Mutating a nanobody against a polymer-forming cytoskeletal protein

The target is a polymer-forming cytoskeletal protein from Gammaproteobacteria: MVVNFNILKGNVSWNATVHQLNSDILLRHVLMKGNVANVNIEFSYCEKTCEGDIINEENQLIGNFSITH

The starting nanobody, numbered sequentially rather than by an antibody scheme, is: DVQLVESGGGLVQAGGSLRLSCAASGFTISDANMYWGRQAPGKGREWVSGIWSDGGFIAYASSVKGRFTISRDNAKNTLYLQMNNLKPEDTALYYCVKVTPGYDDSGRYLRNYLYWGQGTQVTVSS

All structures and binding effects described here are computed predictions, not measurements.

The first candidate changes the binder's Asp54 to Ala and Tyr109 to Asp. Asp54, in CDR2, forms a salt bridge with target Arg28, and Tyr109, in CDR3, rests against target Ser44. Predicted affinity is lower, and the starting design remains the parent sequence. No reliable pose emerges, but alanine cannot keep the salt bridge, which may contribute.

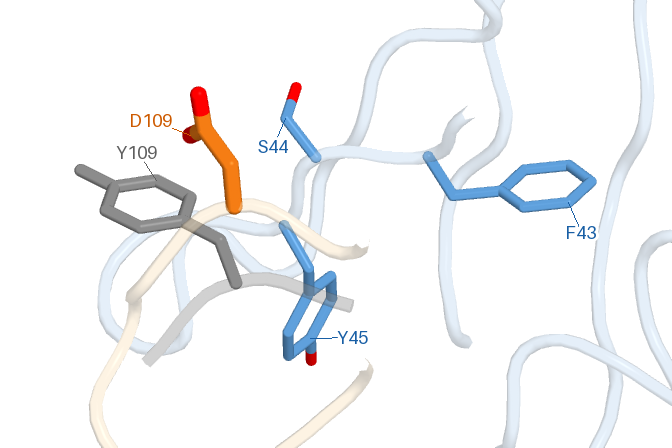
Tyr109 to Asp beside target Phe43, Ser44 and Tyr45, with the old side chain gray, the new one orange and target residues blue. Throughout, dashed lines are the polar contacts of just the one model drawn; the text follows the consensus of the predictions, so the two can differ.

The next candidate combines Asn33 to Ser, Trp52 to Tyr and Leu110 to Met. Asn33, in CDR1, hydrogen-bonds to target Asp24, Trp52 lies against target Arg28, and Leu110 touches target Asn22 and Phe43. The mutations are predicted to stabilize the complex, and all three enter the parent sequence. Ser33 and Tyr52 keep the same partners. Met110 retains a backbone hydrogen bond to target Phe43 and reaches Leu26 and Tyr45, suggesting that a long, flexible side chain suits this largely hydrophobic patch, though its contribution is not isolated.

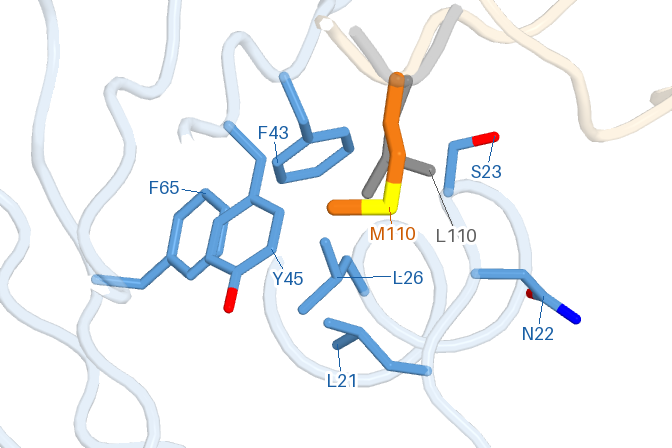
Leu110 to Met among target Leu21, Asn22, Ser23, Leu26, Phe43, Tyr45 and Phe65.

Two CDR3 mutations follow, Arg108 to Lys and Leu114 to Ile. Arg108 grazes target Tyr45, while Leu114 contacts target Asn40. Predicted affinity is higher, and both are carried forward. Lys108 also only grazes Tyr45, but Ile114 adds target Val39. This hydrophobic contact may help, although some contacts elsewhere are lost.

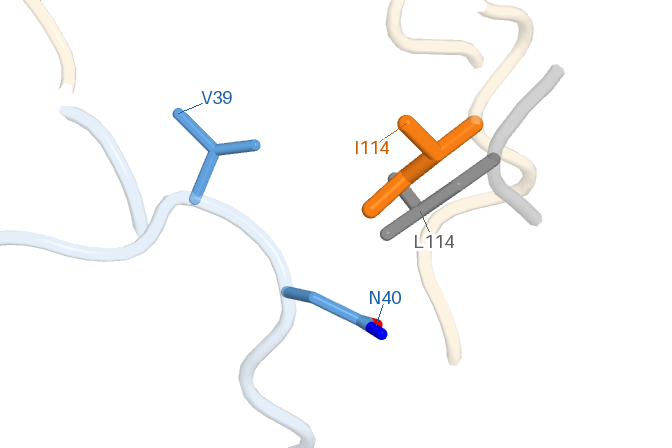
Leu114 to Ile beside target Val39 and Asn40.

Ser33 to Gln is then paired with Met110 to Arg. Ser33 hydrogen-bonds to target Asp24, and Met110 sits among target Leu21, Leu26, Phe43 and Tyr45. Predicted affinity is much lower, so the parent sequence stands. The model cannot place this binder with confidence. Burying a charge in the hydrophobic patch is a plausible cause, though the longer Gln33 may also interfere.

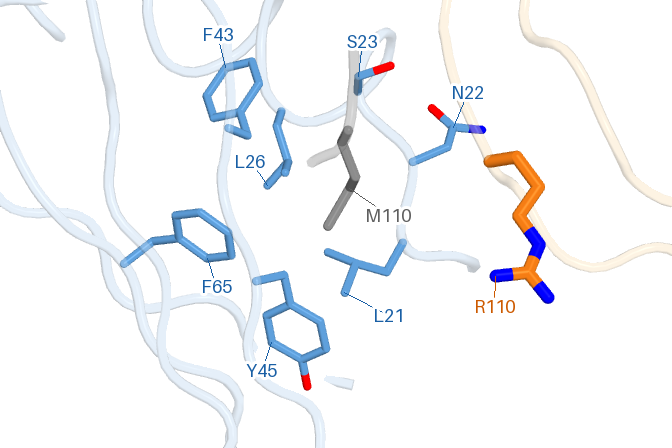
Met110 to Arg, laid onto the parent's pose, near target Leu21, Leu26, Phe43 and Tyr45.

Another candidate changes Tyr109 to Asn and Arg111 to Ser. Tyr109 contacts target Ser44, and Arg111 forms a salt bridge with target Glu42. The pair is predicted to destabilize the complex and is discarded. Asn109 makes only glancing contact with target Phe43 and Ser44. Ser111 still touches Glu42 but cannot complement its charge, a likely part of the cost.

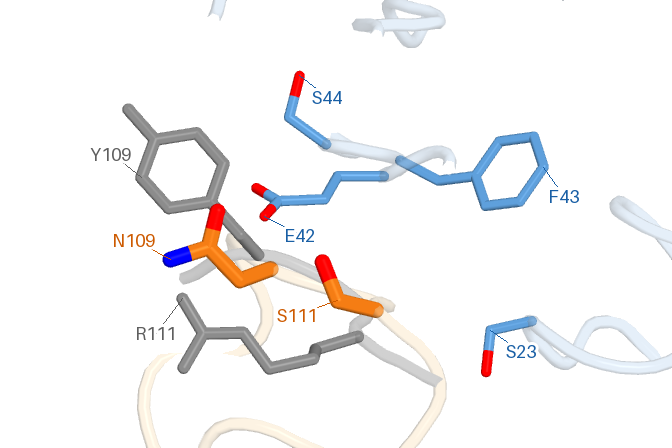
Arg111 to Ser and Tyr109 to Asn near target Glu42, Phe43 and Ser44.

Tyr35 to Gln, Tyr52 to Phe and Gly102 to Pro are tested together. Tyr35 covers target Leu27, Leu31 and Val39, Tyr52 meets target Arg28, and Gly102 brushes target Ser23. Predicted affinity falls sharply, and none is kept. Without a dependable pose the cause is uncertain: glutamine offers less hydrophobic surface, and proline may distort CDR3.

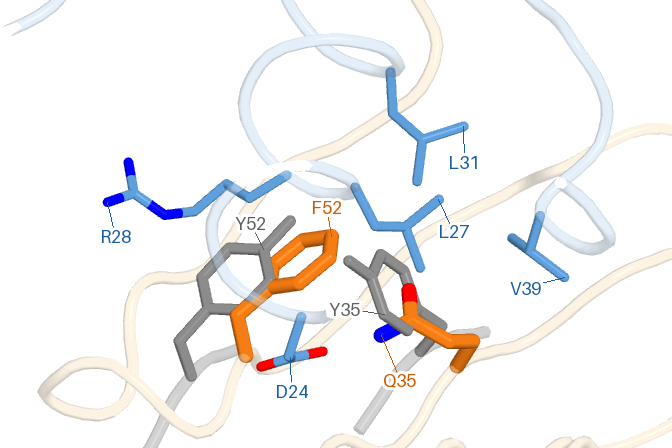
Tyr52 to Phe and Tyr35 to Gln near target Leu27, Arg28, Leu31 and Val39.

Within CDR3, a candidate changes Val99 to Thr, Pro101 to Val and Tyr109 to Lys. These residues touch the target at Leu27, at Asn22 and Asp24, and at Ser44, respectively. The combination is predicted to destabilize the complex greatly and is set aside. Its binding geometry is unresolved. Threonine would bring a polar group toward target Leu27, and removing proline may loosen the loop.

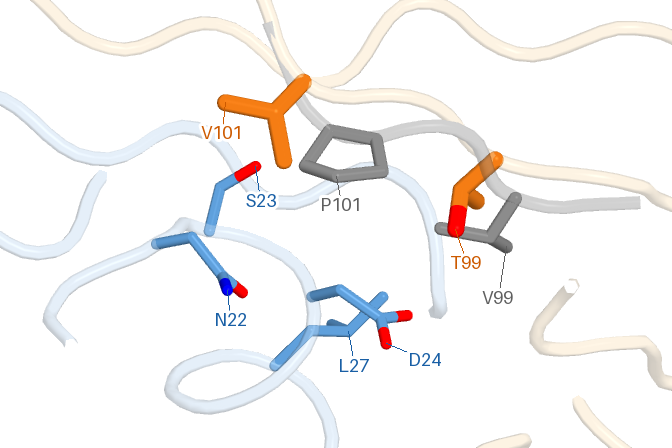
Pro101 to Val and Val99 to Thr near target Asn22, Ser23, Asp24 and Leu27.

Next come Ser33 to Tyr and Asn112 to Tyr. Ser33 bonds to target Asp24, while Asn112 hydrogen-bonds to the target's Ser23 side chain and the backbone of Ser23 and Asp24. Predicted affinity is far lower, leaving the parent sequence unchanged. No convincing pose is found. Bulky rings probably fit poorly where small polar groups meet the start of this target helix.

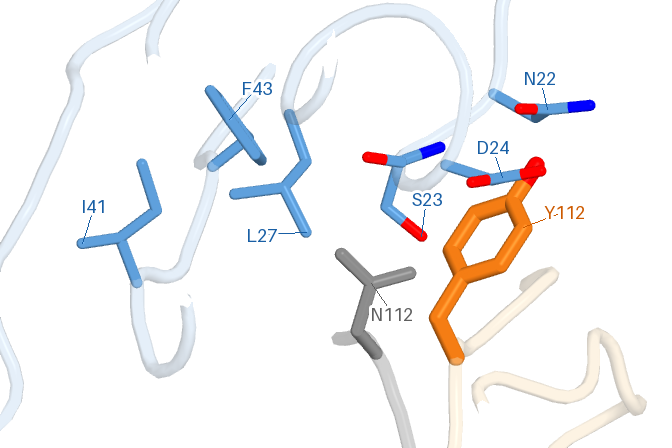
Asn112 to Tyr, laid onto the parent's pose, near target Asn22, Ser23, Asp24 and Leu27.

The following candidate carries Ser33 to Asp and Met110 to Leu, altering the partner of target Asp24 and the residue in the patch around target Phe43. Predicted affinity is about the same, and the parent sequence is retained. Asp33 gains a salt bridge with target Arg28 but lies near the like charge of Asp24, so the effects may offset each other. Leu110 keeps the backbone bond and touches target Leu21 and Phe43, covering less than methionine.

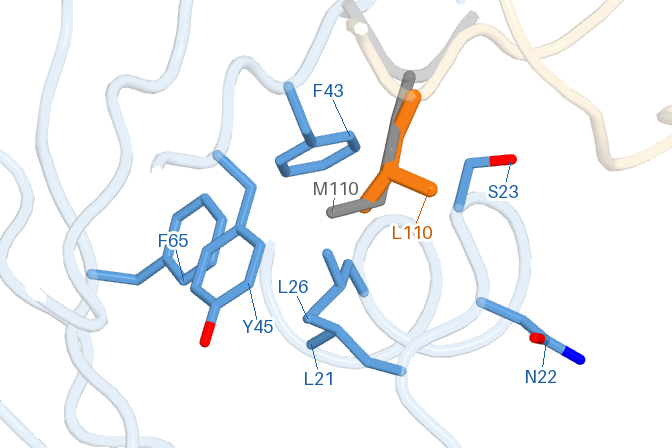
Met110 to Leu among target Leu21, Leu26, Phe43, Tyr45 and Phe65.

Val99 to Ile, Pro101 to Val and Tyr109 to Trp revisit the contacts with target Leu27, Asn22, Asp24 and Ser44. A large drop in affinity is predicted, and the candidate is rejected. Again the binder has no trustworthy placement. Both candidates with Val101 fare badly, which hints that proline matters, but both also change positions 99 and 109.

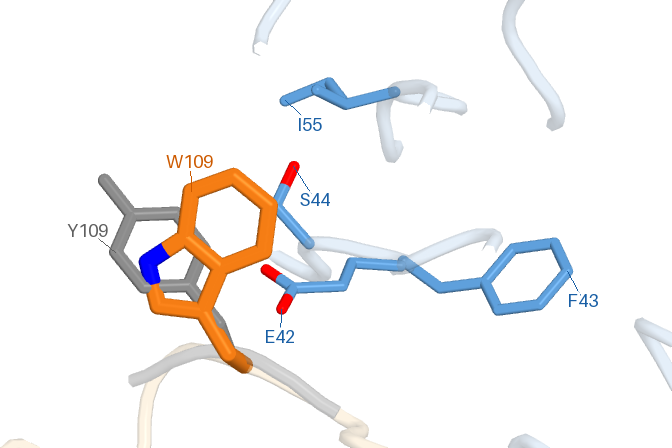
Tyr109 to Trp near target Glu42, Phe43, Ser44 and Ile55.

Ser33 to Asn is combined with Tyr52 to Phe, at the residues facing target Asp24 and Arg28, respectively. These mutations are predicted to destabilize the complex and are not adopted. Asn33 still bonds to Asp24 and Phe52 still lies against Arg28, so the contacts do not explain the difference.

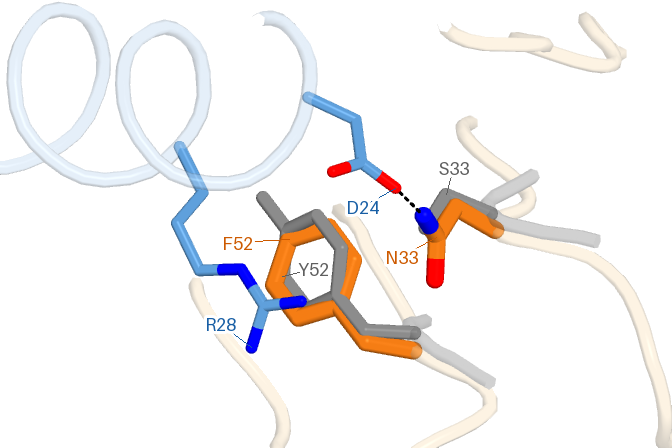
Tyr52 to Phe and Ser33 to Asn beside target Asp24 and Arg28.

A further candidate changes Val97 to Trp and Met110 to Val. Val97 scarcely reaches target Val39, whereas Met110 contacts the target broadly, including Leu26, Phe43 and Tyr45. Predicted affinity is much lower, and the parent sequence stays. The pose is too uncertain to interpret, but valine may be too short for the patch, and tryptophan may crowd the base of CDR3.

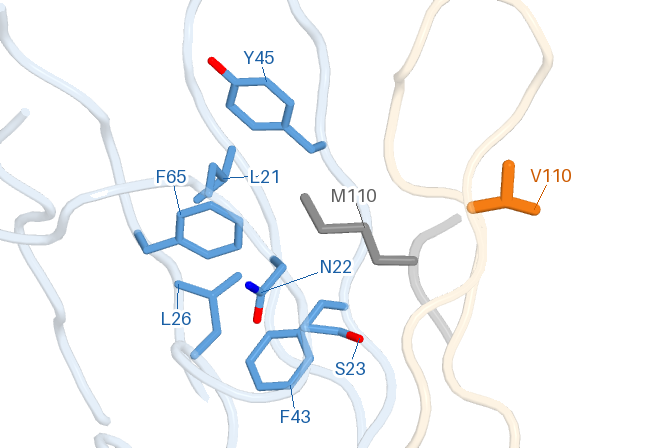
Met110 to Val among target Leu21, Leu26, Phe43, Tyr45 and Phe65.

Phe57 to Met and Tyr109 to Val are made together. Phe57, in CDR2, has no consistent target contact in the parent sequence, and Tyr109 rests on target Ser44. The model predicts higher affinity, and this becomes the parent sequence. Met57 settles against target Met32, and Val109 contacts target Glu42. The hydrophobic methionine pairing could account for the gain, as could valine's preference for an extended backbone alongside the target strand.

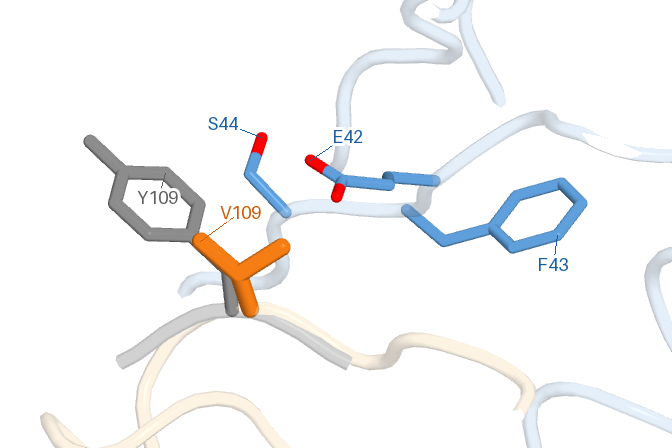
Tyr109 to Val beside target Glu42, Phe43 and Ser44.

The next mutations are Gly102 to Val, Val109 to Tyr and Met110 to Leu. The Gly102 backbone hydrogen-bonds to target Ser23, Val109 touches target Glu42, and Met110 spans the hydrophobic patch as far as target Phe65. They are predicted to destabilize the complex strongly and are dropped. Val102 loses the hydrogen bond, Tyr109 returns to target Ser44, and Leu110 covers less of the patch. Since Tyr109 and Leu110 were tolerated earlier, the loss of glycine is a reasonable suspect.

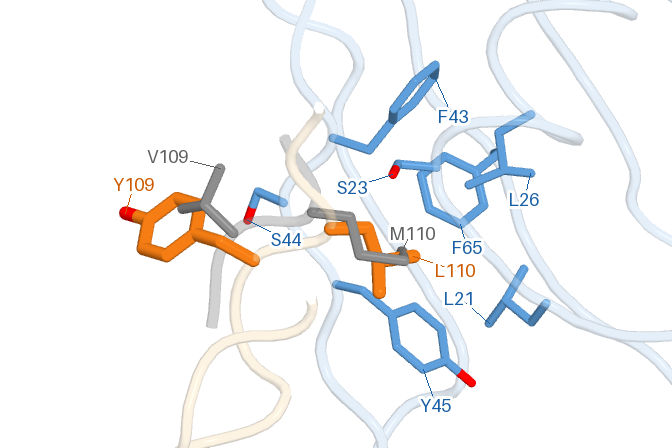
Met110 to Leu and Val109 to Tyr near target Leu21, Ser23, Phe43, Ser44 and Tyr45.

Asp54 to His, Gly102 to Leu and Asn112 to His alter the salt bridge with target Arg28 and the hydrogen bonds around target Ser23 and Asp24. Predicted affinity is far lower, so none is carried forward. The model settles on no clear arrangement. Losing the negative charge and crowding the start of the target helix could each contribute.

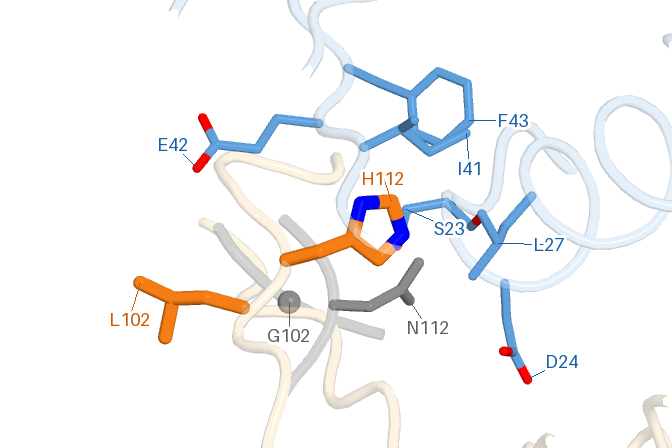
Asn112 to His and Gly102 to Leu near target Ser23, Asp24 and Leu27.

Asp54 to Asn is paired with Lys108 to Arg. Asp54 bridges to target Arg28, and Lys108 now shares a backbone hydrogen bond with target Tyr45. The parent sequence is kept, as predicted affinity is lower. Asn54 has no lasting target contact, and Arg108 only skims target Ser44 and Tyr45. Asparagine is close to aspartate in size, suggesting that charge matters, though the lost backbone bond may also count.

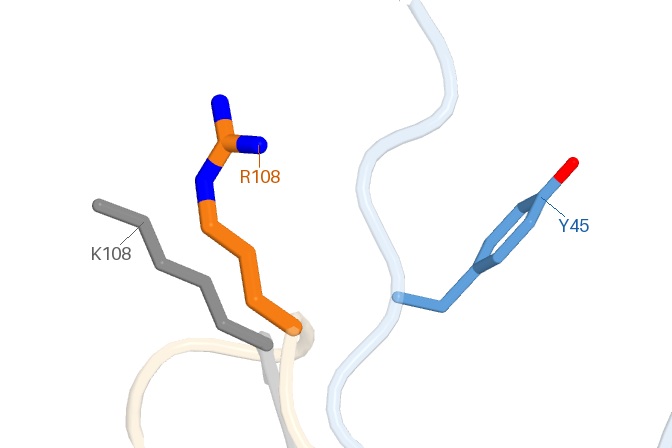
Lys108 to Arg beside target Tyr45.

The best design carries Ser33, Tyr52, Met57, Lys108, Val109, Met110 and Ile114. Its predicted affinity is much higher than that of the starting nanobody, and its modelled interface is moderately confident.

Its sequence is: DVQLVESGGGLVQAGGSLRLSCAASGFTISDASMYWGRQAPGKGREWVSGIYSDGGMIAYASSVKGRFTISRDNAKNTLYLQMNNLKPEDTALYYCVKVTPGYDDSGKVMRNYIYWGQGTQVTVSS

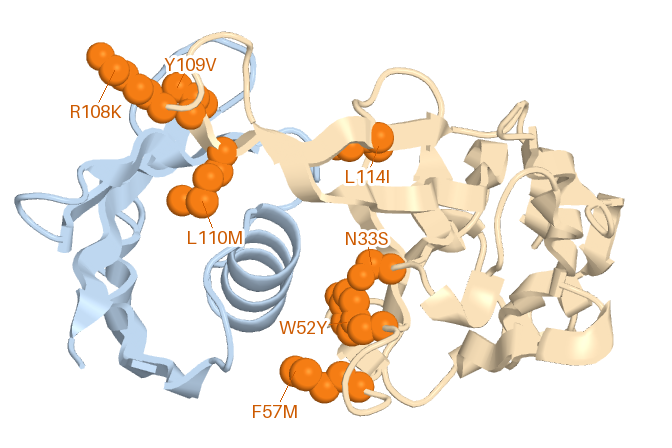
The final complex, with the target pale blue, the binder pale orange and side chains that differ from the start shown as orange spheres.

The predictions favor a binder whose CDR3 pairs with the backbone of target Phe43 and Tyr45. Position 110 suits a long hydrophobic residue, preferably methionine, against target Leu21, Leu26, Phe43, Tyr45 and Phe65. Asp54 and Arg111 supply charges opposite to target Arg28 and Glu42. Around target Ser23 and Asp24, the favored binder residues are compact: Ser33, Pro101, Gly102 and Asn112. Tyr52 lies against target Arg28, while Tyr35, Trp47, Met57, Val99 and Ile114 cover the target's hydrophobic Leu27, Leu31, Met32 and Val39.

The predictions disfavor removing either salt bridge, putting a charged or short side chain at 110, replacing Pro101 or Gly102, and adding bulk at 33 or 112. Because every candidate carries several mutations, these single-position preferences remain inferences.